The target is a transcriptional regulator from the FCB group of bacteria, the AbiEi antitoxin of a type IV toxin-antitoxin system. The site lies near the C-terminal end of the sequence shown, which may be a single domain, and spans helices, a loop and the chain's last residue.

Target sequence: MLDEAREGNMVCIRRGVYAKADQLADAMIDLNLVVPSGILCYFSAWNVHELTTSLPQSYHVAVKRGRKIVLPTYPLIELHHITDDLFEIGLEERLVSNYKIRIYDVERCVCDAVKYRNKIGQDVCAEIVKNYLSRPTRDISKLMDYANKLRVLSIIKKYLEIQL

Starting minibinder: GPLSREERFEELREEFKEFFEVYALLLRALLRKHANASSDDSREEEREKIEMLIKDFISFLKFYARKFFEIFFDQ

Co-folded model of the target and the binder:
Amino acid sequence: MLDEAREGNMVCIRRGVYAKADQLADAMIDLNLVVPSGILCYFSAWNVHELTTSLPQSYHVAVKRGRKIVLPTYPLIELHHITDDLFEIGLEERLVSNYKIRIYDVERCVCDAVKYRNKIGQDVCAEIVKNYLSRPTRDISKLMDYANKLRVLSIIKKYLEIQL
Amino acid sequence: GPLSREERFEELREEFKEFFEVYALLLRALLRKHANASSDDSREEEREKIEMLIKDFISFLKFYARKFFEIFFDQ
Repeated sequence: MLDEAREGNMVCIRRGVYAKADQLADAMIDLNLVVPSGILCYFSAWNVHELTTSLPQSYHVAVKRGRKIVLPTYPLIELHHITDDLFEIGLEERLVSNYKIRIYDVERCVCDAVKYRNKIGQDVCAEIVKNYLSRPTRDISKLMDYANKLRVLSIIKKYLEIQL
Repeated sequence: GPLSREERFEELREEFKEFFEVYALLLRALLRKHANASSDDSREEEREKIEMLIKDFISFLKFYARKFFEIFFDQ
């Protein structure tokens, strides 16, 4: 039924948490119930923004530091605890299949990729930066402002010099 | 305590200088790539990058002009 014989989109249930718009909308309803006020981040946000083709194995959700949340067995959620002063940097609401989600914008996503480059791999980080720089809606000043606040400006400068 | 107007101006000025230098460095790098391009397609691609960076830079100038203006007319 939902195995794979679909003309419009191939659903990869084995590796990814979400593969099509209806499933993303349903997942966001569940995520808002389990993690109210959470913000999609890292691999989840990178995939929504199409900054990488690397598929997440869980939903990545940012929450304020100190927040304790009991997670269900499904959907698979990876929580990232962010200090209050950094938590709302780059927060935006985006429509996916008429459902509003809280997600970090592309400039915050690039900063996060650079910050976690040693965990995600330099090739994935470079892919994210390259895809960001090709976007006509990029805002380099916004990127530098976020990078300064997130203390990754010097590393961001190096990526800009190489890949711009 | 809270920063004086003079202290806010100096912090903003230093931030502006740092980011301005990043734009200057990037523009120099792209102009060099454009001058050294080996084909018309490559040269046009570099020209498009330069135009995009100039757009980024104009937005940066407008943003900081507004922030400086706010410091002068903040009570």

All structures and binding outcomes here are computed, not measured. The binder has 75 residues, so every residue numbered higher belongs to the target.

Initially, the binder's first helix sets Phe19, Val22 and Tyr23 against target Met144, and Leu26 against Leu160 and Leu164. Binder Glu18 forms a salt bridge with Lys157, and Asp56, on the second helix, forms one with Arg138.

The p.Val22Met mutant shows reduced predicted binding. Val22 rests against target Met144 and Lys157, whereas the methionine version cannot be placed reliably. A compact side chain may suit this spot better than a long, flexible one. The starting sequence remains the working design.

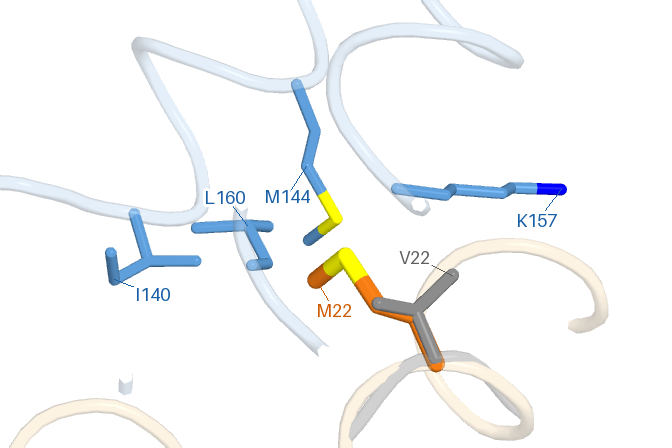
Binder p.Val22Met overlaid on the earlier pose near target Met144 and Lys157, with the old side chain gray, the new one orange and target residues blue. Throughout, dashed lines are the polar contacts of just the one model drawn; some don't hold up in repeat predictions, and the text doesn't count them.

Modelling suggests that with p.Glu15Ser + p.Leu26Phe + p.Leu53Phe the binder roughly retains its affinity. Ser15 removes a negative charge near target Asp145, Phe26 reaches additionally to Leu133, Arg138 and Ile140, and position 53 moves from Leu164 to Ile140. However, the binder shifts and Tyr23 loses its hydrogen bonds to Ser141, perhaps offsetting the added packing. The mutations are not kept.

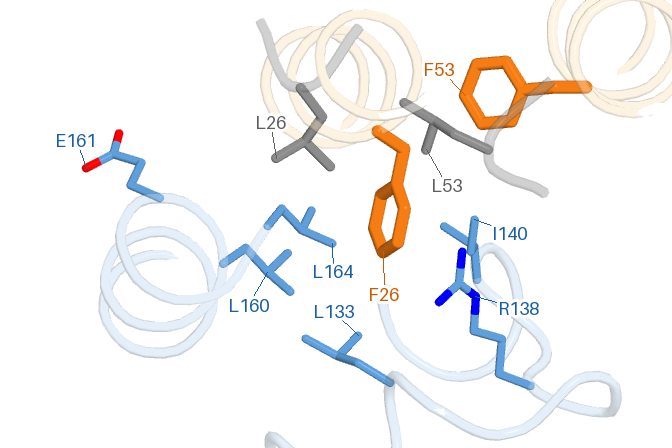
Binder p.Leu26Phe + p.Leu53Phe among target Leu133, Ile140, Leu160 and Leu164.

Predicted binding for p.Lys33Met + p.Phe60Tyr is likely on a par with the working design's. Position 33 trades a hydrogen bond to the backbone of target Leu164 for packing against Lys130. In the shifted pose, the ring at 60 leaves Ser141 for Ile140 and hydrogen-bonds to its backbone. These exchanges seem to balance, and neither is adopted.

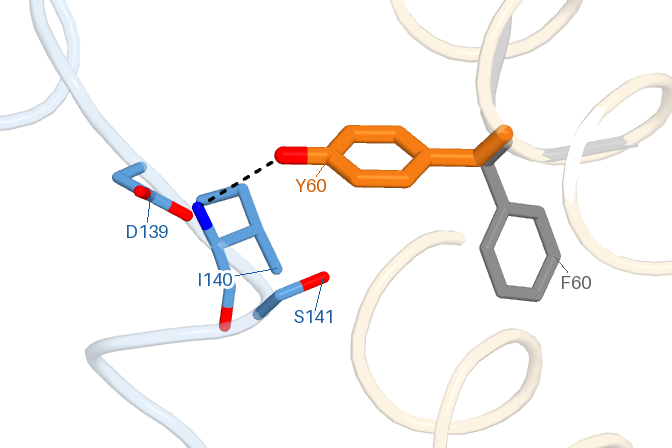
Binder p.Phe60Tyr by target Ile140 and Ser141, with the old binder overlaid on the new pose.

If p.Tyr23His were made, binding would be expected to stay about the same. Tyr23 lies against target Ile140 and Met144 and hydrogen-bonds to Ser141, while the smaller histidine only grazes them. The contacts do not explain why this costs so little. Tyrosine stays.

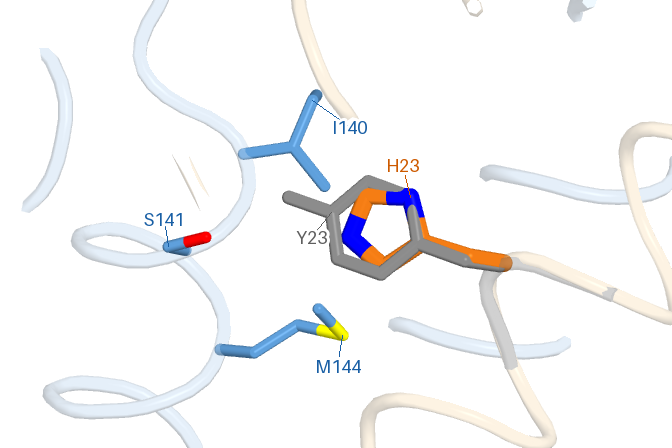
Binder p.Tyr23His beside target Ile140, Ser141 and Met144.

The affinity of p.Phe19Tyr + p.Tyr23Glu + p.Met52Tyr is estimated to be far lower than the working design's. Phe19 and Tyr23 originally cover target Met144, and Met52 meets Pro136 and Arg138. The mutant yields no dependable complex and is dropped. A carboxylate beside nonpolar Ile140 and Met144 is a plausible cause, but its effect is not isolated.

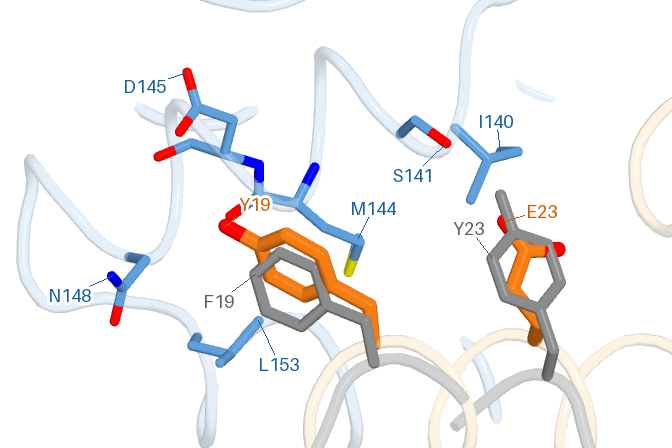
Binder p.Phe19Tyr + p.Tyr23Glu near target Ile140, Met144 and Asp145.

After p.Leu25Ala, the binder is predicted to hold the target more tightly. Leu25, on the first helix, presses against target Glu161, which alanine hardly reaches. Removing a greasy neighbour may leave that carboxylate better solvated. This mutant becomes the working design.

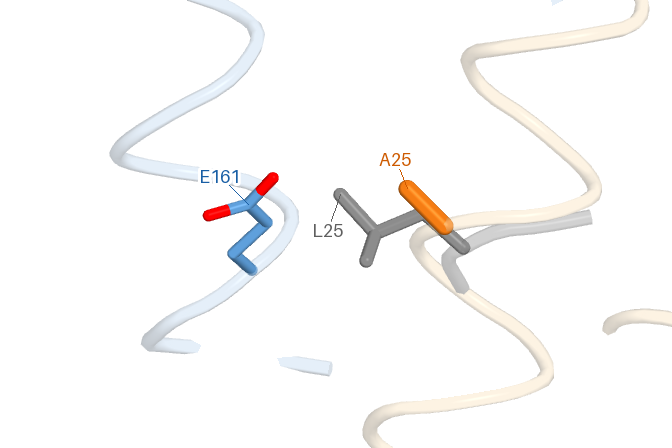
Binder p.Leu25Ala opposite target Glu161.

The p.Phe19Tyr + p.Tyr23Phe + p.Phe60Val mutant shows greatly reduced predicted binding. It adds a hydroxyl to the ring by target Met144 and Asp145, removes the hydroxyl that bonds to Ser141, and shrinks another side chain touching Ser141. Without a trustworthy pose, the loss cannot be traced, and all three mutations are discarded.

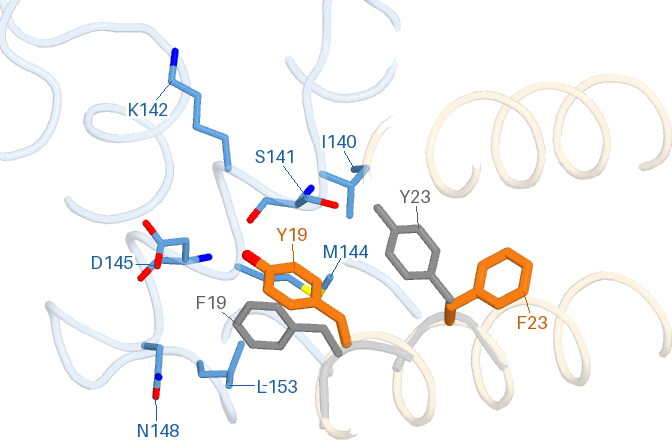
Binder p.Phe19Tyr + p.Tyr23Phe overlaid on the earlier pose near target Ser141, Met144 and Asp145.

Modelling suggests that with p.Phe19Leu + p.Val22Ala + p.Leu26Tyr the binder loses much of its affinity. Two side chains covering target Met144 shrink, while the one against Leu160, Glu161 and Leu164 becomes larger and more polar. Poorer hydrophobic packing could be responsible, though the new arrangement is uncertain. The working design stands.

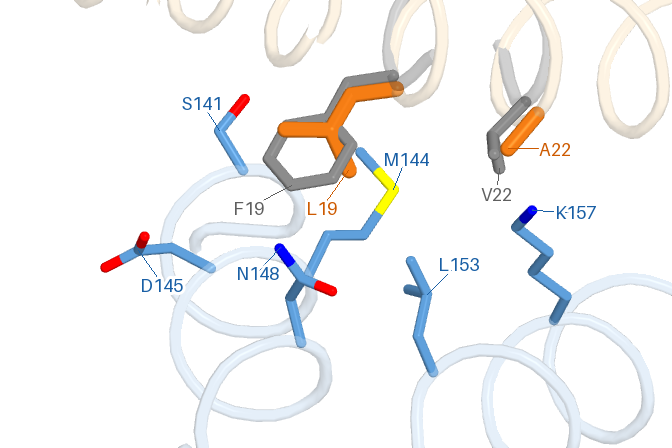
Binder p.Phe19Leu + p.Val22Ala overlaid on the earlier pose near target Met144, Leu153 and Lys157.

Predicted binding for p.Glu15His + p.Ala25Arg + p.Ser59Arg is likely better than the working design's. His15 removes the like charge near target Asp145. Arg25 forms a salt bridge with Glu161, despite lying near positive Lys157. On the second helix, Arg59 hydrogen-bonds to the Arg138 backbone, where serine had no lasting contact. Any of these could help, and all three are carried forward.

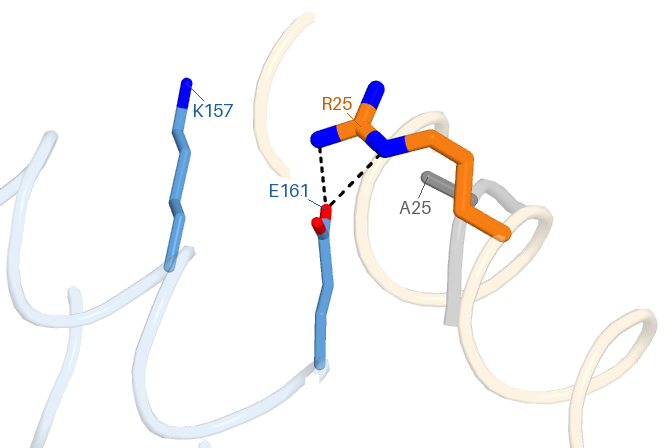
Binder p.Ala25Arg with target Lys157 and Glu161.

If p.Leu53Lys were made, binding would be expected to suffer severely. Leu53 only brushes target Arg138, Ile140 and Leu164, yet with lysine no convincing complex emerges. A positive charge is probably unwelcome between an arginine and nonpolar side chains, so even a light contact can restrict the chemistry allowed. Leucine stays.

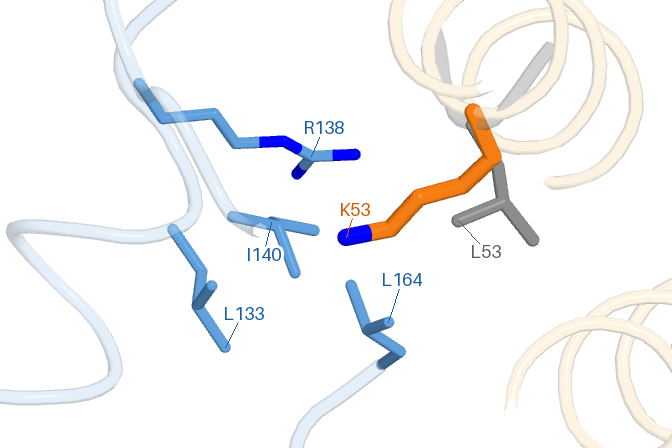
Binder p.Leu53Lys overlaid on the earlier pose near target Arg138, Ile140 and Leu164.

The affinity of p.Phe19Tyr + p.Phe63Lys is estimated to be higher than the working design's. Tyr19 keeps the ring against target Met144 and adds hydrogen bonds to the Asp145 side chain and the backbone of both residues. Phe63 had no stable partner, whereas Lys63 forms a salt bridge with Asp139 and a hydrogen bond with Ser141, although Tyr23 loses its bond to that serine's side chain. Both mutations are kept. The earlier losses involving Tyr19 may therefore reflect its companions, which included a replacement of Tyr23 each time.

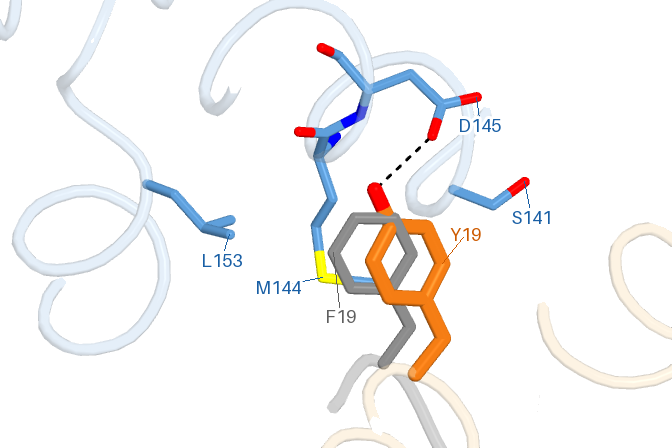
Binder p.Phe19Tyr beside target Ser141, Met144 and Asp145.

After p.Val22Met + p.Phe60Thr, the binder is predicted to hold on far more loosely. Met22 extends beyond target Met144 and Lys157 to Leu160 and Glu161, and Thr60 still meets Ser141. Yet Tyr19 and Tyr23 both lose hydrogen bonds, suggesting that the new packing disturbs its neighbours. The pair is rejected.

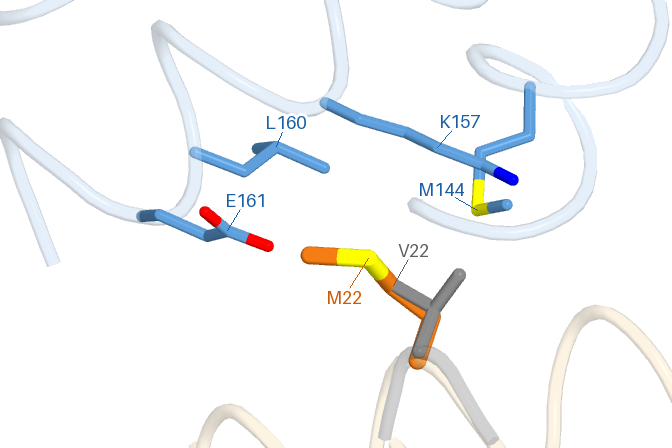
Binder p.Val22Met among target Met144, Lys157, Leu160 and Glu161.

The p.Lys49Gln + p.Met52Ile + p.Asp56Asn mutant shows reduced predicted binding. Position 49 leaves target Leu164 to hydrogen-bond with Arg138, and Ile52 adds contact with Pro136. Neutral Asn56 replaces the Arg138 salt bridge with a backbone hydrogen bond, while Arg59 takes over Asp139 from Lys63. Weaker charge pairing may explain the decline, and the working design is unchanged.

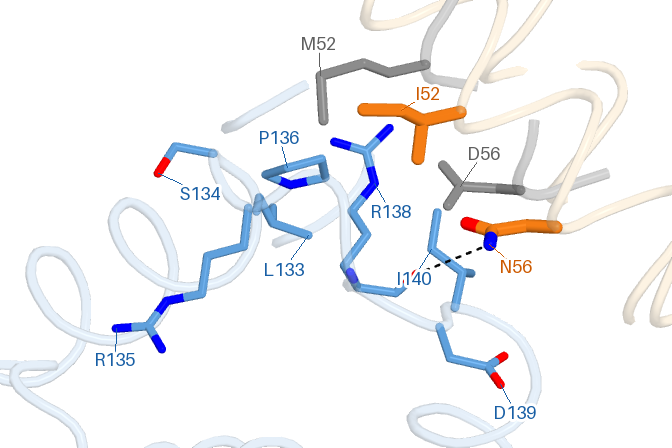
Binder p.Met52Ile + p.Asp56Asn along target Pro136, Arg138 and Asp139.

Modelling suggests that with p.His15Arg + p.Arg59Lys the binder gains affinity. Position 15 swaps a faint contact with target Asp145 for one with Asn148. Lys59 preserves the hydrogen bond to the Arg138 backbone but gives up packing against Asp139. These contacts offer no clear reason for the gain. Both mutations enter the working design.

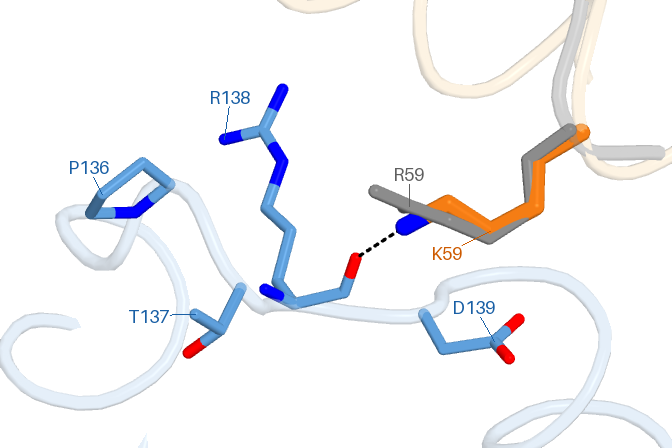
Binder p.Arg59Lys next to target Arg138 and Asp139.

Predicted binding for p.Val22Met + p.Ser42Gly + p.Leu53Gln is likely far worse than the working design's, and no reliable pose is found. Methionine again replaces the valine against target Met144 and Lys157, and glutamine makes position 53 polar near Arg138. Ser42 has no consistent target contact, but glycine could loosen the second helix. None can be blamed alone, and none is kept.

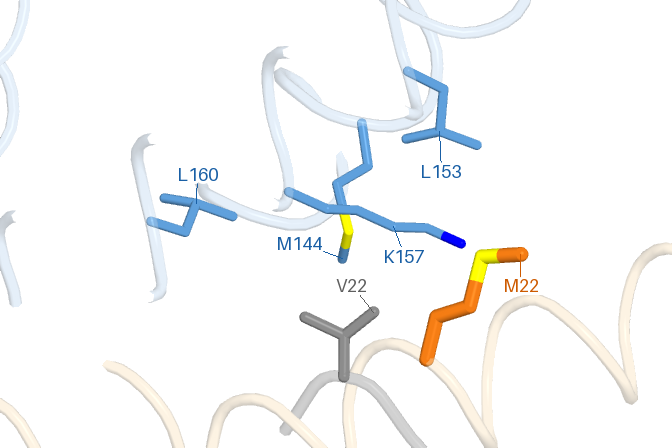
Binder p.Val22Met overlaid on the earlier pose near target Met144, Leu153 and Lys157.

If p.Arg15His + p.Phe60Thr were made, binding would be expected to fall sharply. Arg15 only skims target Asn148, while Phe60 rests on Ser141, and the mutant's placement is unresolved. Since His15 was compatible with earlier complexes, suspicion falls on losing the ring at 60, though this is not tested alone. The mutant is set aside.

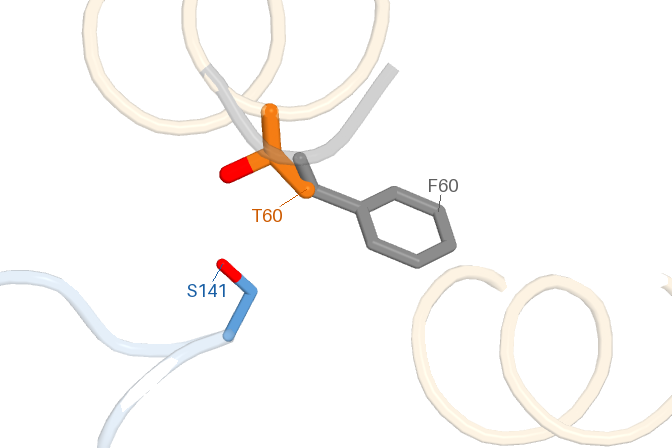
Binder p.Phe60Thr beside target Ser141.

The best design overall carries p.Glu15Arg + p.Phe19Tyr + p.Leu25Arg + p.Ser59Lys + p.Phe63Lys. Its interface is modelled with confidence, and it is predicted to bind far better than the start.

Final sequence: GPLSREERFEELRERFKEYFEVYARLLRALLRKHANASSDDSREEEREKIEMLIKDFIKFLKKYARKFFEIFFDQ

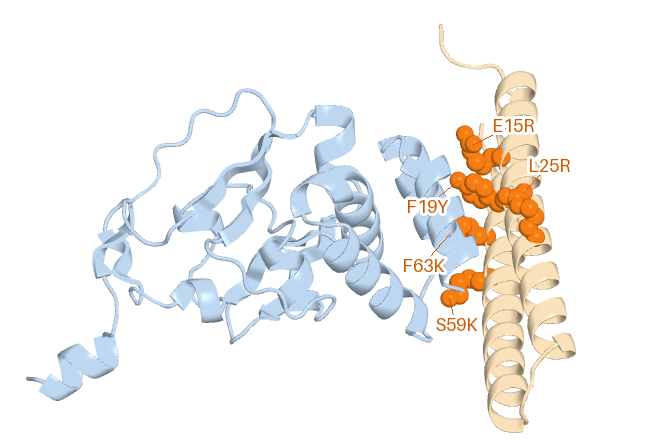
The whole final complex, with the target pale blue, the binder pale orange and side chains that differ from the start as orange spheres.

The predictions favor a first helix that covers target Met144 and the nearby nonpolar surface with a hydrogen-bonding tyrosine at 19, a compact valine at 22, a polar ring at 23 (tyrosine or histidine) and a hydrophobic residue at 26. On the second helix, they favor a nonpolar residue at 53 and an aromatic ring at 60.

Around this core they favor complementary charges: binder Glu18 with target Lys157, Arg25 with Glu161, Asp56 with Arg138, and Lys63 with Asp139. Lys59 adds a hydrogen bond to the loop's backbone, and the better designs drop the acid at 15. They argue most directly against methionine at 22, lysine at 53 and leucine at 25. Less certainly, because the mutations came in groups, they discourage shrinking 19, 22 or 60, putting glutamate or phenylalanine at 23, and neutralizing Asp56.